# Nanobody variants against a Cerasicoccus acyl carrier protein

The target is acyl carrier protein from Cerasicoccus, possibly a single domain of it.

Target sequence: MQDKLRDLVIAQLKIDPSQYSDDLGAGDIPEWDSLAHMNLIMTIEREFRITFDVADAVDLETVGDFQDALKRYSAR

Starting nanobody, numbered sequentially like the target: QVQLVESGGGSVQAGGSLRLSCAASGSISDILAMGWYRQAPGKQRELVAAILGPDYPLYADFVKGRFTISRDNAKNTVYLQMNSLKPEDTAVYYCKAKIIPPGRPRSLPPYWGQGTQVTVSS

Co-folded model of the target and the binder:
Amino acid sequence: MQDKLRDLVIAQLKIDPSQYSDDLGAGDIPEWDSLAHMNLIMTIEREFRITFDVADAVDLETVGDFQDALKRYSAR
Amino acid sequence: QVQLVESGGGSVQAGGSLRLSCAASGSISDILAMGWYRQAPGKQRELVAAILGPDYPLYADFVKGRFTISRDNAKNTVYLQMNSLKPEDTAVYYCKAKIIPPGRPRSLPPYWGQGTQVTVSS
């Protein structure tokens, strides 16, 4: 689950793996702008076969936020 | 800084329609999300609808099908078209935005509007 998220984020944002950390979030780097953020959320929903509740989706900012949300949706 | 200005609230009879607007201005590099929350007297503020990025709309279950959120990206303005209004929709409606300011912040502070009253009479 966590390795799949990491690979998706690195590939989707087209960043170097060394930039990836739990604290990395939207707006921290130019590659993660609002369009990229929208597309990343949609890609995660498709690849993990989930749909974020709207309240969760609007609060996702960092890799850590995505990790925490995916753990909740996996426990379902 | 950033200012959010709501407009379009008012009074309407049940079954009627209103269109809310929220314009964001100030030091804005990008807008991560914009949306609407509402709070009725004695209740907690609840999410109504939001747009993620430039055009991914999301809705709370209770308003799906009656309300439509849209965004004019050139004007940094979000709209909430509210149709088939019910007395239960009476609340103060607040605009919220997550803004990416110029300069590379570590944290994205949320901004809130002052609120606009919507009153639906039976």

All structures and outcomes here are computed, not measured, with each effect judged at a predicted binding interface.

## I31->Y

On this prediction, I31->Y would leave binding about the same. Binder residue 31, in CDR1, only grazes target S34 with either side chain. Binder I100 gains contact with target D33 to no evident benefit, and the starting design stays.

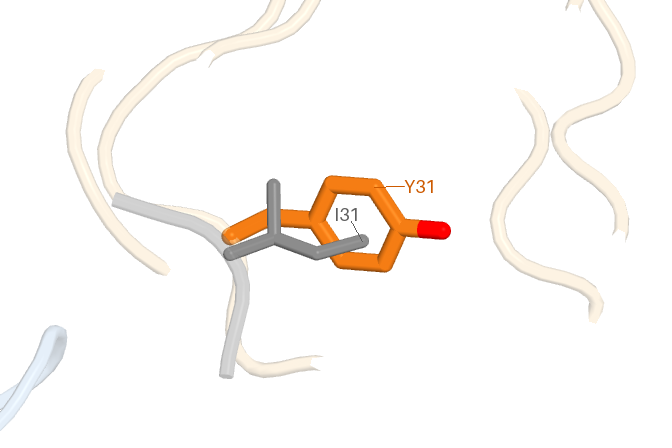
I31->Y has no target residue near enough to draw; close-ups show the old side chain in gray, the new in orange and target residues in blue. In every panel, a dashed line is a polar contact in that particular model; a bond that most other predictions lack is treated as absent in the text.

## K98->S

Carrying K98->S, the binder is expected to attach about as firmly. In CDR3, K98 forms salt bridges with target D59 and E61 and a hydrogen bond to the V58 backbone, while serine makes no lasting contact. The cost of stripping water from these charges may offset their attraction. K98 stays.

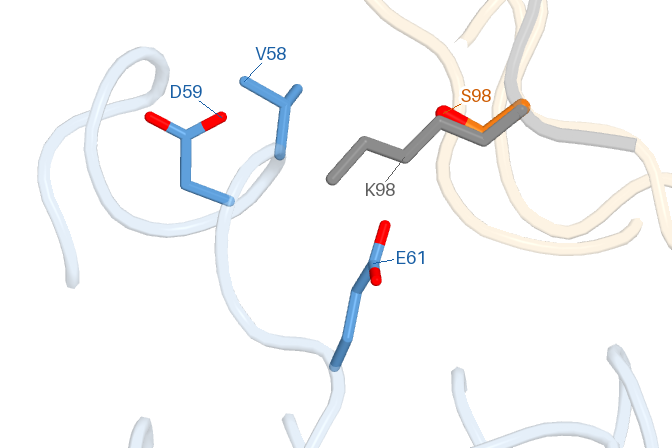
K98->S beside target V58, D59 and E61.

## P54->E

With P54->E, predicted binding weakens. The CDR2 proline rests against target L35 and M38, whereas glutamate finds no steady partner, probably because a charge suits this nonpolar patch poorly. Binder K98 also loses its bonds to target V58 and D59, though binder K96 now pairs with D59. The swap is dropped.

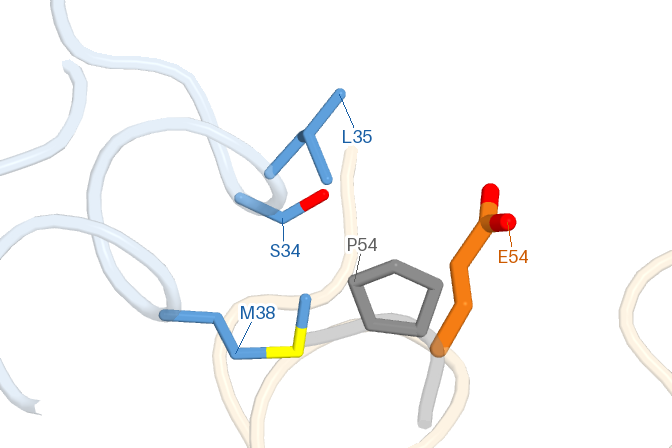
P54->E beside target S34, L35 and M38.

## A33->I

On this prediction, A33->I would make binding stronger. The CDR1 alanine has no steady target contact, but isoleucine reaches target V58, plausibly filling a hydrophobic gap. Binder Y56 also gains packing against target E45. This variant becomes the best design so far.

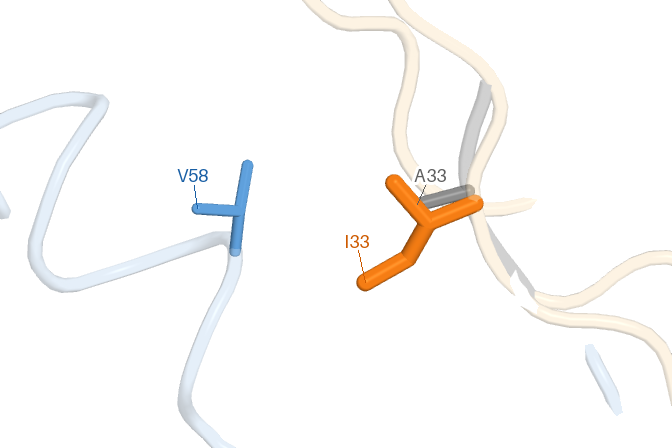
A33->I beside target V58.

## P54->V

Carrying P54->V, the binder is predicted to attach less firmly. Valine loses target L35 and only brushes M38, and binder Y56 loses its packing against target E45. New contacts from binder R106 to target D23 and D28 do not compensate. Since nonpolar valine also falls short, proline's shape or rigidity probably matters, and P54 stays.

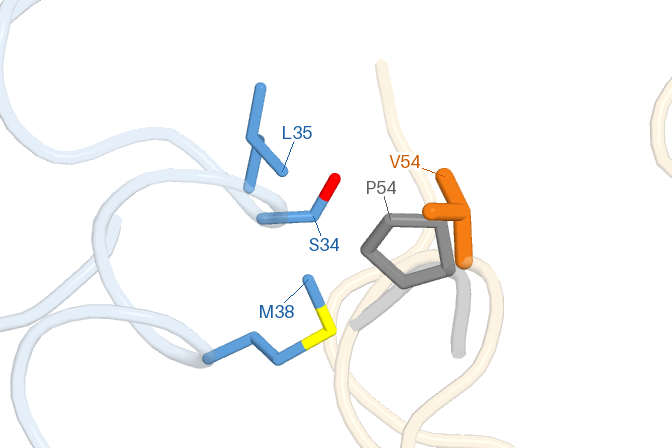
P54->V beside target S34, L35 and M38.

## L58->W/R104->P

With L58->W/R104->P, modelled binding weakens sharply. In CDR2, tryptophan keeps leucine's contact with target V54 and adds A57. In CDR3, proline gives up arginine's light touch on target G27, I29 and P30. The packing of binder Y56 on target E45 and the bond from binder K98 to the V58 backbone both disappear. Either added bulk or a stiffened loop could shift the fit, and neither swap is kept.

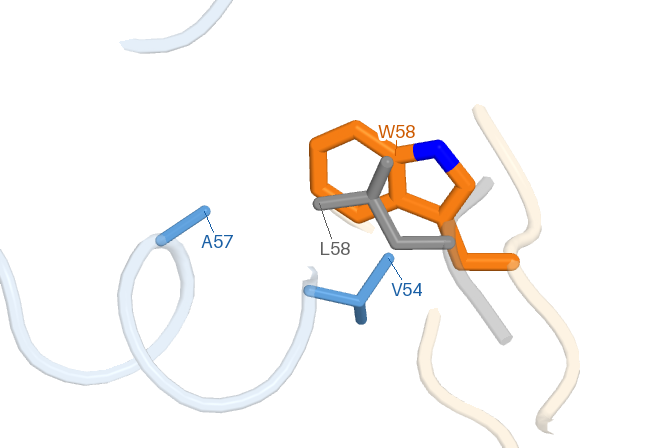
L58->W beside target V54 and A57.

## G53->S

On this prediction, G53->S would make binding weaker. The CDR2 glycine lies lightly against target S34 and M38, and serine adds a hydrogen bond to S34. However, binder L52 loses target I41 and binder Y56 loses its packing on E45, suggesting that even a small side chain displaces the loop. G53 stays.

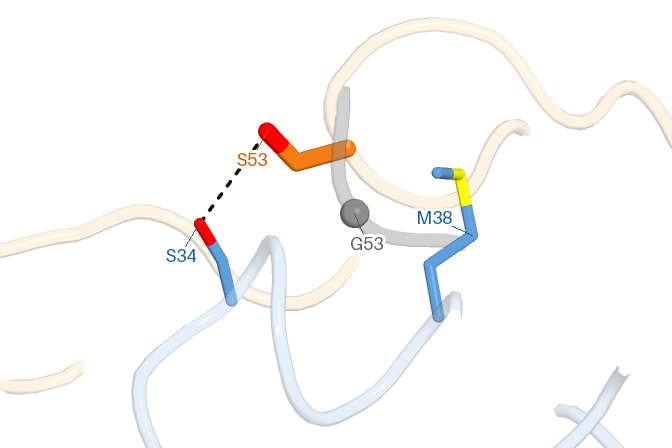
G53->S beside target S34 and M38.

## Y59->W

Carrying Y59->W, the binder is expected to hold less firmly. Both rings at this CDR2 position barely reach target V54. Binder L32 gains target S34 while binder Y56 loses its packing on E45, so the penalty may be indirect. The swap is dropped.

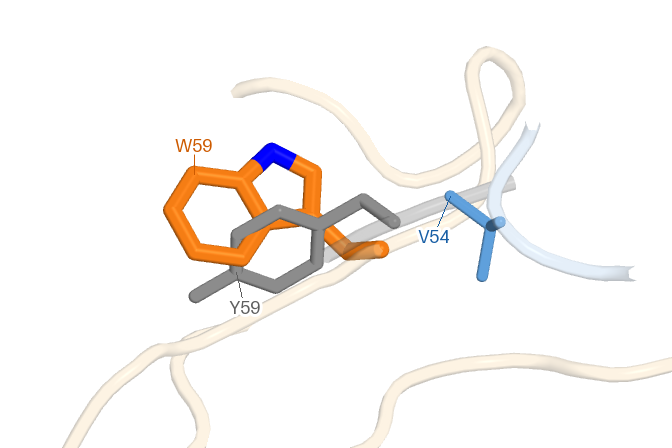
Y59->W beside target V54.

## R104->H

With R104->H, predicted binding holds steady. Where arginine skims the target loop, histidine hydrogen-bonds to the G27 backbone and packs against D28 and P30. Extra contact with this loop apparently adds little, and R104 stays.

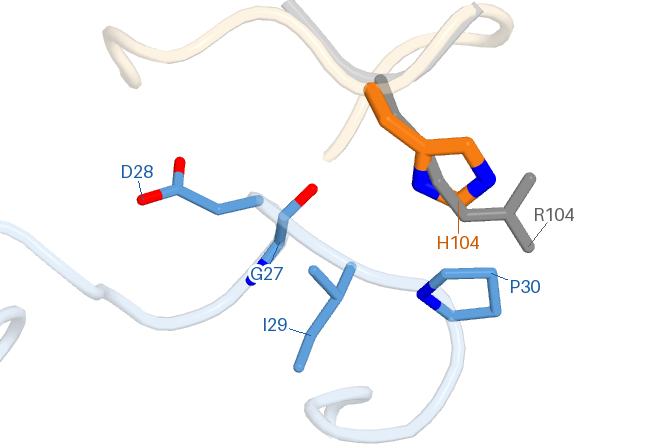
R104->H beside target G27, D28, I29 and P30.

## L52->I/Y59->V

On this prediction, L52->I/Y59->V would strengthen binding. In CDR2, leucine contacts target I41 and A57, whereas isoleucine contacts M38, A57 and V58, so its branching may suit this hydrophobic surface better. Binder residue 59 still only grazes target V54, and binder L32 gains S34. This variant does not separate the two swaps, and both enter the best design so far.

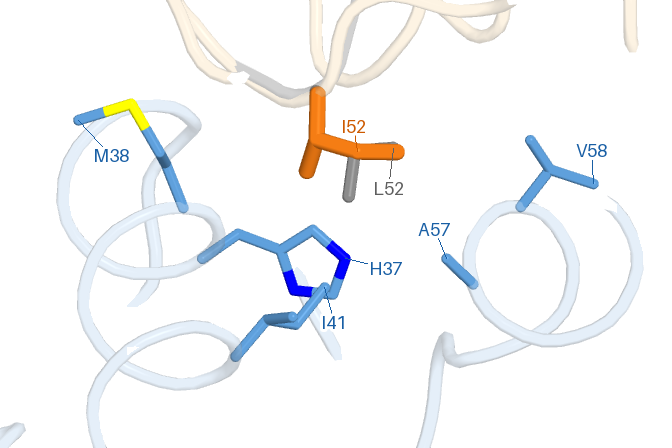
L52->I beside target H37, M38, I41, A57 and V58.

## P109->Q

Carrying P109->Q, the binder is predicted to attach more firmly. Neither residue at this CDR3 position contacts the target steadily, but neighboring L108 gains packing against target E61. Removing proline may let the loop settle, although the contacts offer no direct explanation. Q109 is carried forward.

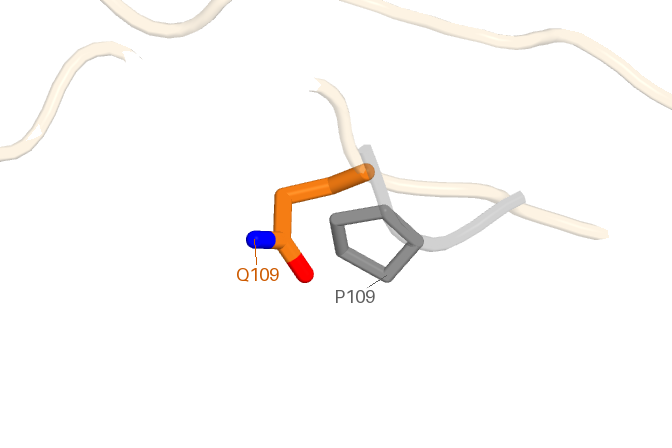
P109->Q, with no target residue near enough to draw.

## Y56->R/K98->G

With Y56->R/K98->G, computed binding weakens greatly. The CDR2 tyrosine packs against target M38, I41, M42 and E45 and hydrogen-bonds to E45. Arginine forms a salt bridge with E45 but keeps packing only on the methionines, while glycine removes all of K98's contacts. Because K98->S was tolerated, loss of the ring is the likelier cause, though glycine could also loosen CDR3. Both swaps are dropped.

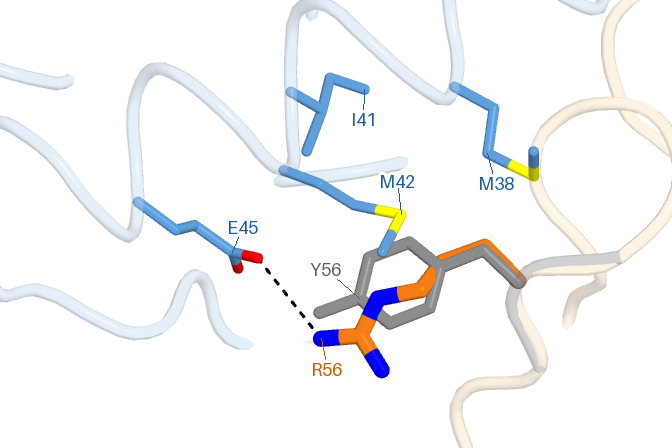
Y56->R beside target M38, I41, M42 and E45.

## L32->I/L108->I

On this prediction, L32->I/L108->I would make little difference to binding. In CDR1, residue 32 trades target A26 for D33 while keeping S34 and H37. Residue 108 still meets target E61, though binder K98 stops packing there. Both sites seem to accept either isomer, and the leucines stay.

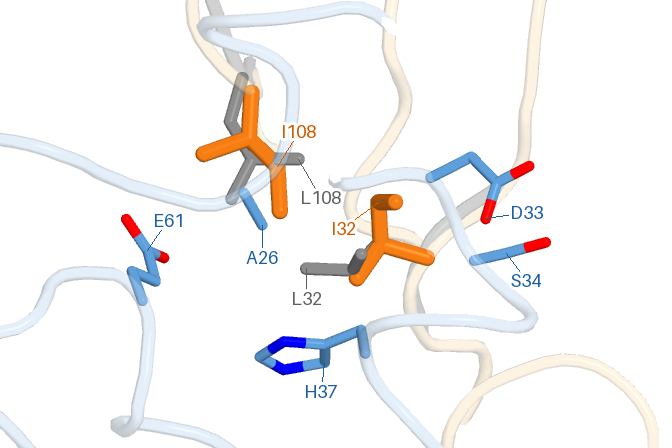
L32->I/L108->I beside target A26, D33, S34, H37 and E61.

## I31->D/L108->R

Carrying I31->D/L108->R, the binder is expected to attach far less firmly. Aspartate, like isoleucine, only brushes target S34. Arginine extends leucine's contact with target E61 to G25 and A26, bonds to the A26 backbone and forms salt bridges with D28 and E61. Yet binder Y56 loses its packing on E45. The cause could be a shifted fit or added negative charge near target D33, and neither swap is kept.

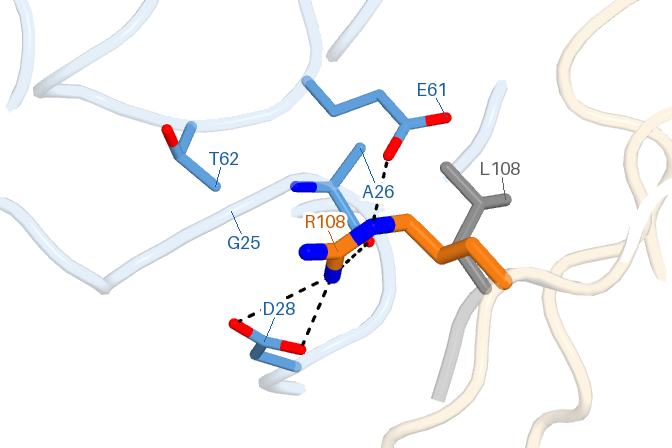
L108->R beside target G25, A26, D28, E61 and T62.

## G53->K/Y56->F

With G53->K/Y56->F, predicted binding weakens markedly. Lysine only skims target S34, L35 and M38. Phenylalanine keeps M38, I41 and M42 but, lacking the hydroxyl, loses the hydrogen bond to E45 along with the packing there. Binder L47 and I52 also lose target A55 and A57, respectively, despite gains elsewhere. Crowding at 53 and the missing bond may both contribute, and the pair is dropped.

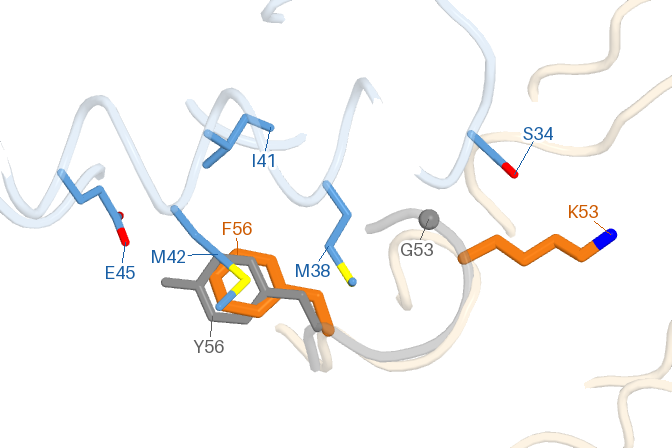
G53->K/Y56->F beside target S34, M38, I41, M42 and E45.

## D55->S/R106->L

On this prediction, D55->S/R106->L would leave binding essentially unchanged. CDR2 residue 55 barely meets target M38 either way. In CDR3, leucine packs against target D28, I29 and P30, where arginine only brushed G27 and P30. Closer contact with this loop again brings no evident gain, and neither swap is kept.

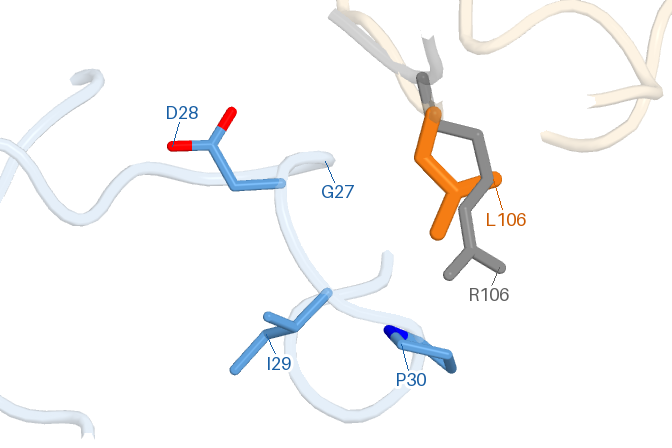
R106->L beside target G27, D28, I29 and P30.

## I33->L/G53->T

Carrying I33->L/G53->T, the binder is predicted to hold less firmly. Leucine preserves the contact with target V58, and threonine only grazes S34, L35 and M38. Some contacts form elsewhere, but binder L47 loses target A55 and binder Y56 loses its packing on E45. The resemblance to G53->S points toward threonine without clearing leucine. Both are dropped.

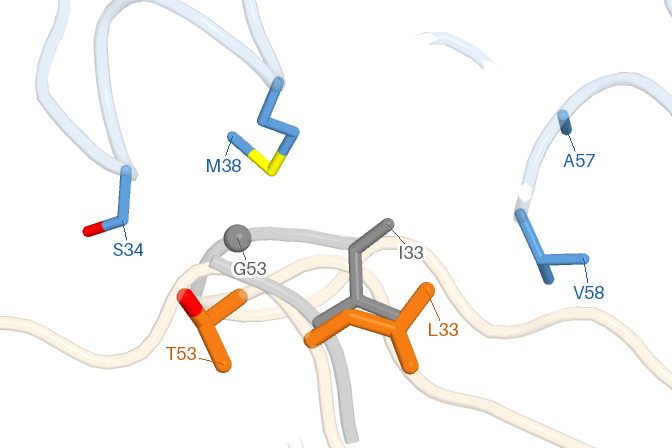
I33->L/G53->T beside target S34, M38, A57 and V58.

## V59->T

With V59->T, modelled binding holds steady. The similarly shaped side chains both barely reach target V54, so the added hydroxyl seems to matter little. V59 stays.

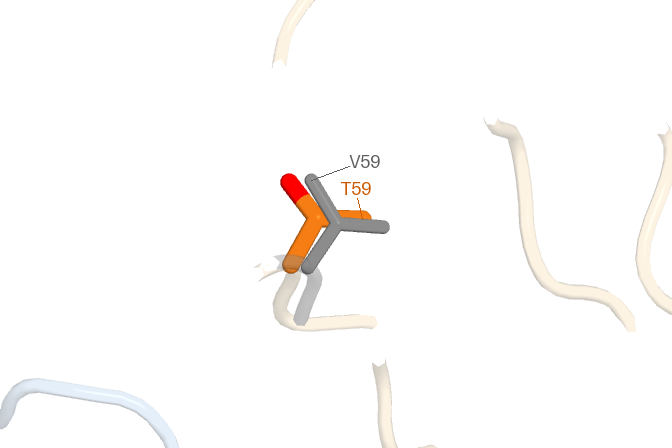
V59->T, with no target residue near enough to draw.

## V59->Y

On this prediction, V59->Y would leave binding about the same. The restored tyrosine, like valine, only grazes target V54. This reversal suggests that L52->I supplied the gain in the earlier pair. V59 stays.

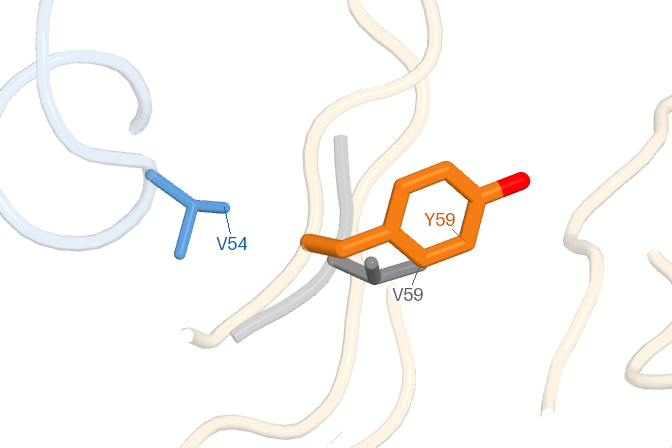
V59->Y beside target V54.

## The resulting design

The best design overall carries A33->I/L52->I/Y59->V/P109->Q. It is predicted to bind far better than the starting nanobody, and its interface is modelled with confidence.

Final sequence: QVQLVESGGGSVQAGGSLRLSCAASGSISDILIMGWYRQAPGKQRELVAAIIGPDYPLVADFVKGRFTISRDNAKNTVYLQMNSLKPEDTAVYYCKAKIIPPGRPRSLQPYWGQGTQVTVSS

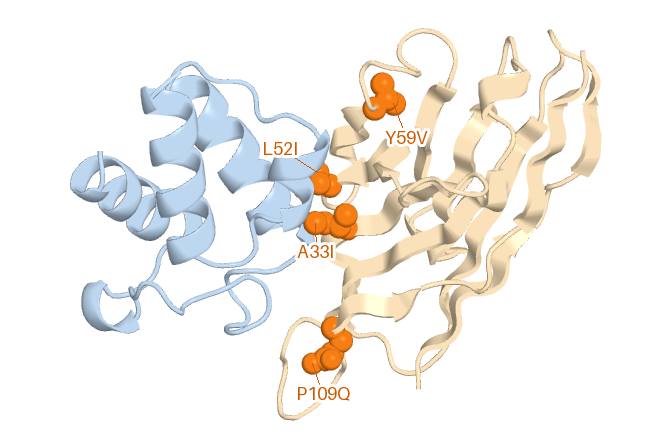
The final complex, with the target in pale blue, the binder in pale orange and side chains that differ from the start as orange spheres.

## What the target wants from a binder

The predictions favor close nonpolar packing on two helical patches of the target. On the patch from L35 to E45, they favor binder P54 against L35 and M38, glycine at 53, and Y56, whose ring covers M38, I41 and M42 while its hydroxyl bonds to E45. Loss of Y56's packing on E45 recurs among variants predicted to be weaker. On the patch from V54 to V58, they favor aliphatic side chains: I33, I52, L58 and framework L47.

Around these patches, binder D30 hydrogen-bonds to target S34, and leucine or isoleucine serves at 32 and 108. Glutamine is preferred to proline at 109, probably indirectly. K98 pairs with target D59 and E61 but appears dispensable.

The predictions argue against replacing binder G53, P54 or Y56 and against tryptophan at 59. Tryptophan at 58, proline at 104, aspartate at 31 and arginine at 108 are suspect, though tested only in pairs. Added hydrogen bonds, salt bridges or contacts with the target's G27 to P30 loop bring no predicted gain in these variants, so the fit on the helices takes priority.